Fitting a nanobody to Maqu_2464, mutation by mutation

A tryptophan, the largest of the amino acids, sits in a loop of the UPF0102 protein Maqu_2464. Together with a nearby helix, some strand residues and other loops, it forms the site targeted here by a 116-residue nanobody.

The target sequence: MAREGSRKLGQHYEGVAARYLESKGIRIIERNVHNRGGEIDLIGMDAEALVFFEVRFRADGALVDPISSVSAVKQQRLVRAASFYLHRHGLWDRVSRIDVIGITPGHSSKYRIQWIKNAIQAD

The starting nanobody: QLQLVESGGGLVQAGGSLRLSCTASGSAQGPGWFRQGPGKEREFVAYIVVSEGSTYYADSVKGRFTISRDNAKNTLYLQMNSLKSEDTAVYYCAAGRFDGKQGHVWGKGTRVTVSS

Folding the sequences together gives this model.
Amino acid sequence: MAREGSRKLGQHYEGVAARYLESKGIRIIERNVHNRGGEIDLIGMDAEALVFFEVRFRADGALVDPISSVSAVKQQRLVRAASFYLHRHGLWDRVSRIDVIGITPGHSSKYRIQWIKNAIQAD
Amino acid sequence: QLQLVESGGGLVQAGGSLRLSCTASGSAQGPGWFRQGPGKEREFVAYIVVSEGSTYYADSVKGRFTISRDNAKNTLYLQMNSLKSEDTAVYYCAAGRFDGKQGHVWGKGTRVTVSS
Repeated sequence: MAREGSRKLGQHYEGVAARYLESKGIRIIERNVHNRGGEIDLIGMDAEALVFFEVRFRADGALVDPISSVSAVKQQRLVRAASFYLHRHGLWDRVSRIDVIGITPGHSSKYRIQWIKNAIQAD
Repeated sequence: QLQLVESGGGLVQAGGSLRLSCTASGSAQGPGWFRQGPGKEREFVAYIVVSEGSTYYADSVKGRFTISRDNAKNTLYLQMNSLKSEDTAVYYCAAGRFDGKQGHVWGKGTRVTVSS
């Protein structure tokens, strides 16, 4: 029950992020991808670039810097999961990046969304 | 800035062994081995998740090739045993960049020729 509730909550915020990103011109191509390197919340196309998205939600509204909410271990897992995806799909020559989407409560029950492009890099 | 240099290729008889090395000039995330045989497209060979030691291999090399890493030397290895003529290729190491500007960083390759 508690694990089921957390999954539903995560799926909800991933849906919020996906709709936001689509409204900004991103074409979402995959959601909730699992591989040997880890998990990827969303994958999309920004013109020619393949973008891997990490979605973060903070109920307390304290998401001033969404990148700092992603631990160094999680950042490494994201890079590895993205690498596996590129290798598996033969996309190793495609331009790619990893972005973070931060979601916090906003005014009047709306969400505040922060989109940090190029948030996590292999170097 | 990141550069990858392969070494250890050469001529070997079928059934023999070779060990390839890939030394990185910087931090390389998601490193793996690839190869390109004569007249063929580049194909995946092996990948290692450095922090966990988990490995993944192409079906054609499972049981014969072993990928490993020496963190102190910033070097990726590919131990190739029981070599076959179809293993003849230029072998490359590569790593993802994820900078929104370029694809994978590739080494120049090291040639492996397996004679019958």

Every structure and mutational effect below is inferred from computer predictions, not measured. Numbering runs sequentially along each chain, without an antibody numbering scheme. Each round ranks a variant against the parent sequence, meaning the best design so far.

Q: What does Y56F/K101W do to the binder's predicted affinity for the target?

A: Lowers it. The mutations remove a hydroxyl at the edge of CDR2, the second binding loop, and swap a positive charge for a bulky ring in CDR3. Neither the start nor this variant docks convincingly, so contacts cannot explain the decline. The start remains the parent sequence.

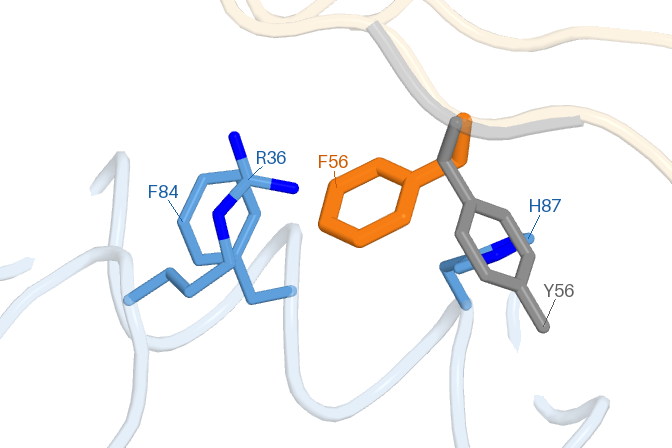
Y56F with target R36, F84 and H87, the old binder laid onto the new pose; in close-ups the old side chain is gray, the new one orange and target residues blue. Each close-up shows one of several predicted models, with close polar atoms joined by dashes; the text follows the consensus of the predictions, so the two can differ.

Q: Would G96V/H104A help or hurt the modelled interaction?

A: Help, and greatly. With these CDR3 mutations the binder settles into a definite position. Its V96 rests against L86 on the target helix, while its A104 lies against target W92 and shares a backbone hydrogen bond with it. Valine adds a nonpolar surface suited to leucine, and alanine may leave more room for the tryptophan than histidine does. Neither can be credited alone, and both carry forward.

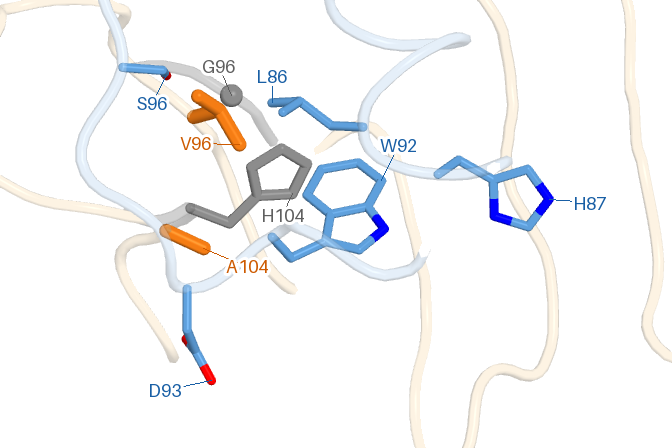
G96V and H104A with target L86, H87, W92, D93 and S96.

Q: If we introduce R97T/A104I, should we expect the binder to improve?

A: No, expect a decline. Both CDR3 positions keep their contacts: T97 still bonds to the backbone of target A122, and I104 still bonds to and leans on target W92. Nearby, however, binder W106 loses its hydrogen bond to target D93. The branched isoleucine may nudge the end of the loop, though threonine could also be responsible. The pair is dropped.

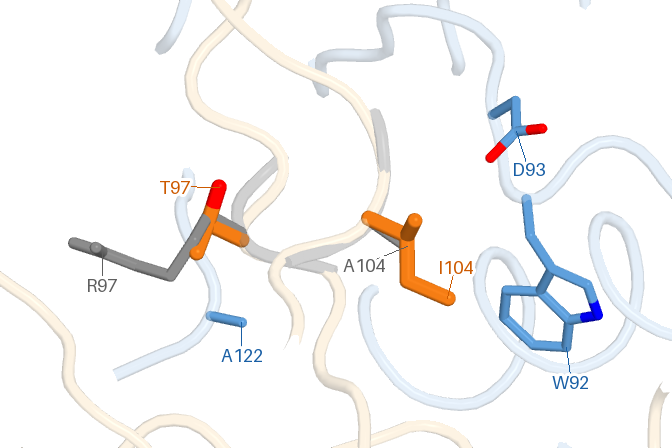
R97T and A104I with target W92, D93 and A122.

Q: Rate P31M for predicted binding: helps, hurts, or neutral?

A: Helps, by a wide margin. Neither residue at this CDR1 position touches the target consistently, so the effect looks indirect. Binder Q29 now meets target V79 and Q121 and hydrogen-bonds to the Q121 backbone. In exchange, binder S27 and F98 lose their packing against target D123 and V79, respectively, and binder R97 loses its backbone bond to target A122. Proline restricts the backbone, so replacing it may let CDR1 take a more suitable shape. P31M joins the parent sequence.

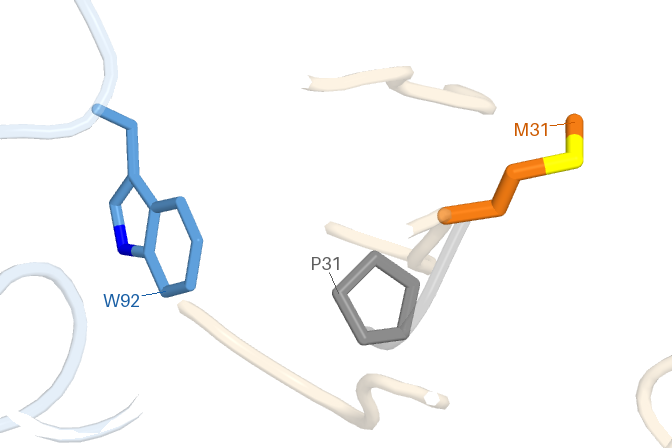
P31M with target W92.

Q: Does the D99Y variant retain, exceed, or fall short of the parent sequence's computed binding?

A: It falls short. In CDR3, D99 makes a backbone hydrogen bond with S96 on a target strand. Tyrosine gives that up and lies against target N118 and Q121 instead. Binder Q29 shifts from target Q121 to I120, binder F98 picks up target V79 and R97, and binder V96 leaves target L86. The new packing apparently does not repay what is lost, and D99 stays.

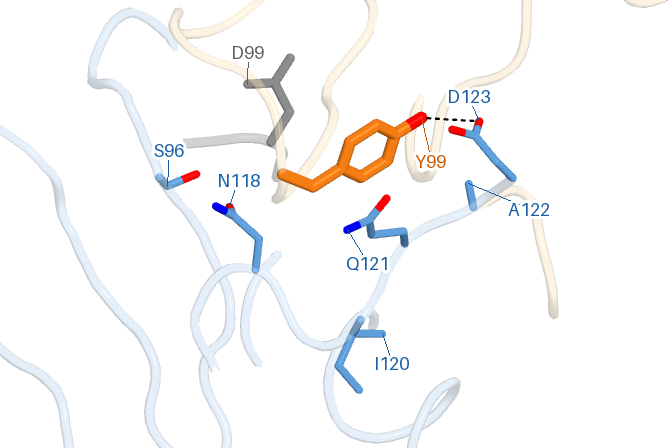
D99Y with target S96, N118, I120, Q121, A122 and D123.

Q: Is E52K/A104M predicted to bind better than, worse than, or the same as the parent sequence?

A: Much worse. Binder K52 still touches target Q76, and binder M104 keeps its hold on target W92. But binder Y47 comes off that tryptophan, binder S54 leaves target R80, and CDR2 rearranges around target Q76. Lysine puts a positive charge near an arginine-bearing helix, and methionine may crowd the tryptophan. Either could account for the loss, and neither is kept.

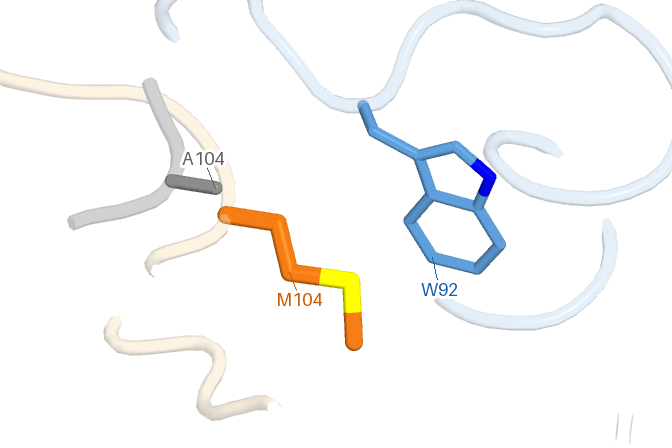
A104M with target W92.

Q: What does Q102M do to predicted affinity?

A: Nothing meaningful. This CDR3 glutamine only grazes target R94, V95 and S96, and methionine merely brushes the last two. A greasier side chain probably has little to bury itself against here. The parent sequence is unchanged.

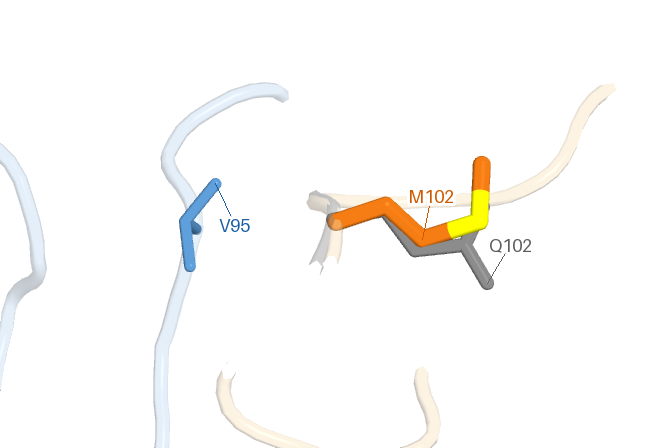
Q102M with target V95.

Q: Would G30L help or hurt the computed interaction?

A: Help. Glycine at this CDR1 position has no lasting contact, whereas leucine reaches target S83 and W92. Other contacts form too: binder E52 with target R80, binder Y56 with target H87, and binder A94 with target W92. Leucine plausibly fills a gap between the helix and the tryptophan with nonpolar surface. G30L carries forward.

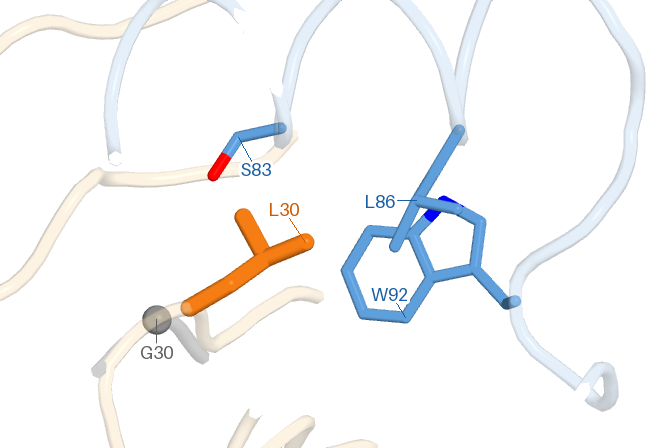
G30L with target S83, L86 and W92.

Q: If we introduce L30Y/S54L, should we expect an improvement?

A: No, a decline is expected. Binder Y30 still meets target S83 and W92, and L54 in CDR2 meets target R80 just as serine does. However, binder A94 loses touch with the tryptophan. A rigid ring may fit less well than leucine, or position 54 may prefer a small polar residue. This round cannot separate the two, and both are discarded.

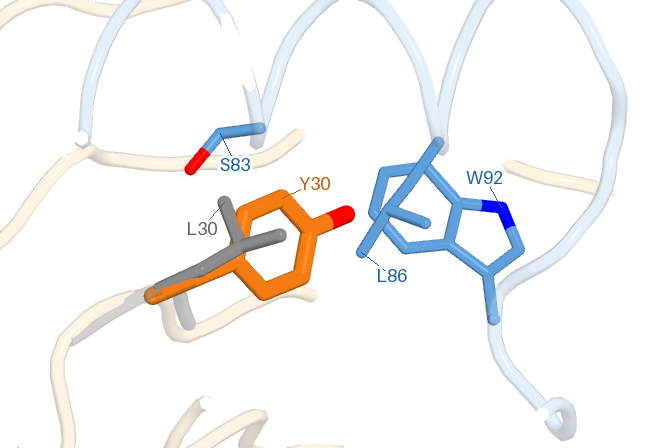
L30Y with target S83, L86 and W92.

Q: How does R97L rate in the predictions: helpful, harmful, or neutral?

A: Neutral. In the current parent sequence, binder R97 again has its backbone bond to target A122 and also packs against it. Leucine only skims that alanine, but binder S27 gains contact with it, perhaps compensating. The binder keeps R97.

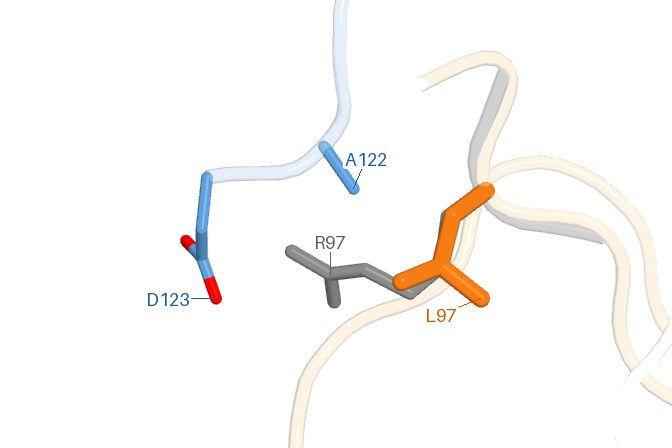
R97L with target A122 and D123.

Q: Does E52M retain, exceed, or fall short of the parent sequence's predicted binding?

A: It retains it. Methionine keeps glutamate's contacts with target Q76 and R80 and adds target R77, while neighboring binder S51 closes on target Q76. The negative charge therefore seems dispensable, and the extra contacts bring no clear gain. The binder keeps E52.

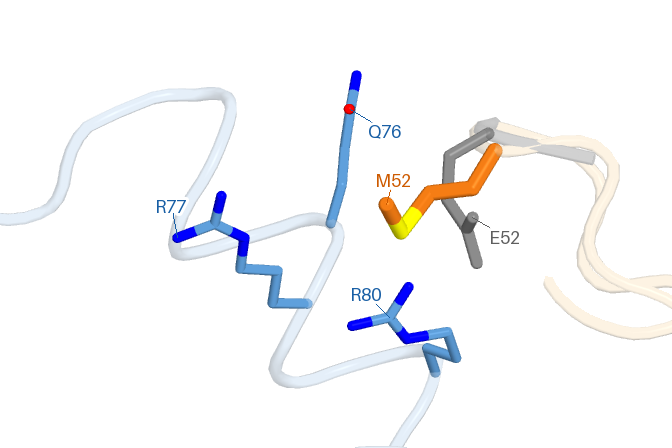
E52M with target Q76, R77 and R80.

Q: For modelled binding, is F98S/G103S better, worse, or the same?

A: Far worse, and the binder no longer finds a reliable position. In the parent sequence, F98 of CDR3 nestles among target F52, A82, L86, S96 and I98, a largely hydrophobic pocket between helix and strands. Binder G103 only skirts the target loop from W92 to V95. Small, polar serine cannot fill the pocket, which is the likelier cause, although losing glycine's flexibility may matter too. Both mutations are dropped.

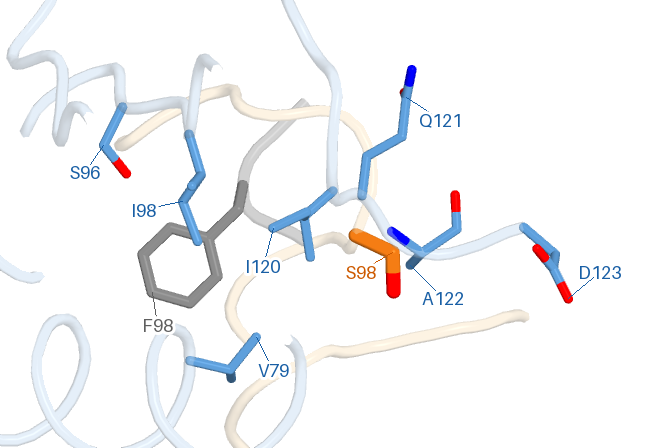
F98S, the variant laid onto the earlier design's pose, with target V79, S96, I98, I120, Q121, A122 and D123.

Q: What does A94G do to the binder's expected affinity?

A: It holds steady. Removing this methyl group at the base of CDR3 leaves only a glancing contact with target W92. Binder W106 shifts its packing from target D93 to W92, which may make up the difference. The parent sequence keeps alanine.

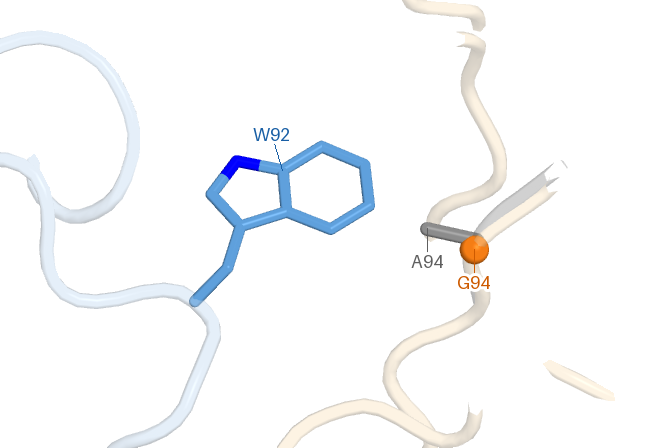
A94G with target W92.

Q: Would S51T help or hurt the predicted interaction?

A: Neither, really. Serine and threonine both just brush target Q76 from CDR2, so the added methyl group seems to have little to work with. S51 stays.

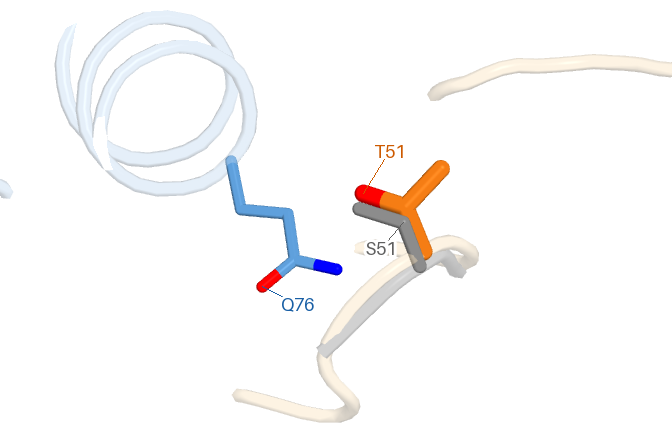
S51T with target Q76.

Q: Should we expect S27G to improve the binder?

A: No, expect no meaningful change. The CDR1 serine's hydrogen bond to the backbone of target D123 disappears, leaving glycine in faint contact with target A122. Binder R97 also lets go of that alanine. These contacts near the end of the target chain appear to be worth little, and the parent sequence stands.

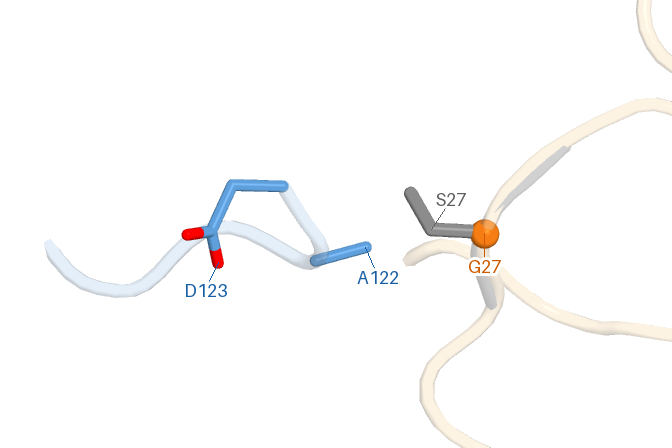
S27G with target A122 and D123.

Q: Does L30F/D99E retain, exceed, or fall short of the parent sequence's modelled binding?

A: It falls short. Binder E99 preserves the backbone bond to target S96, and binder S27 stays bonded to target D123, though no longer through that residue's backbone. Binder F30 touches target W92 but misses S83, and binder A94 and V96 both lose the tryptophan. The resemblance to L30Y/S54L suggests that a ring at position 30 disturbs this packing, although neither round isolates it. The pair is not kept.

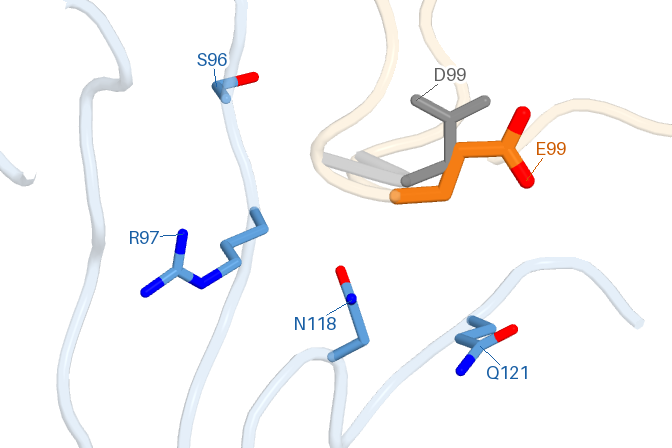
D99E with target S96, R97, N118 and Q121.

The best design of the series is G30L/P31M/G96V/H104A. It has a confidently modelled interface and is predicted to bind far better than the start.

Its sequence: QLQLVESGGGLVQAGGSLRLSCTASGSAQLMGWFRQGPGKEREFVAYIVVSEGSTYYADSVKGRFTISRDNAKNTLYLQMNSLKSEDTAVYYCAAVRFDGKQGAVWGKGTRVTVSS

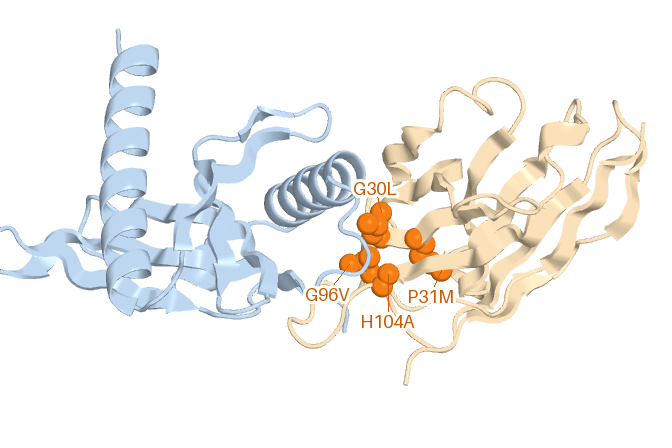
The whole final complex, with the target pale blue, the binder pale orange and the side chains that differ from the start as orange spheres.

So what does this target want? The predictions favor a snug, nonpolar surround for its W92, supplied by binder L30, F34, Y47, A94, V96 and A104. Size appears to matter: leucine suits binder position 30, and valine at 96 with alanine at 104 works as a pair. The target's hydrophobic pocket holds binder F98, which argues for a large nonpolar side chain there. Backbone hydrogen bonds tie binder D99 and G100 to target S96, and binder A104 to target W92, while the binder's aromatic F44, Y47 and Y56 gather around target H87. Methionine is strongly favored over proline at binder position 31, even without a steady contact of its own.

The predictions disfavor tyrosine at binder position 99. They also caution against rings at 30, bulk at 104, lysine at 52 and serine at 98, though each of those appears only alongside another mutation. Binder positions 27, 51, 52, 94, 97 and 102 accept the single substitutions tried with little predicted change, so they offer some freedom as long as the fit around the tryptophan, the pocket and the strand is preserved.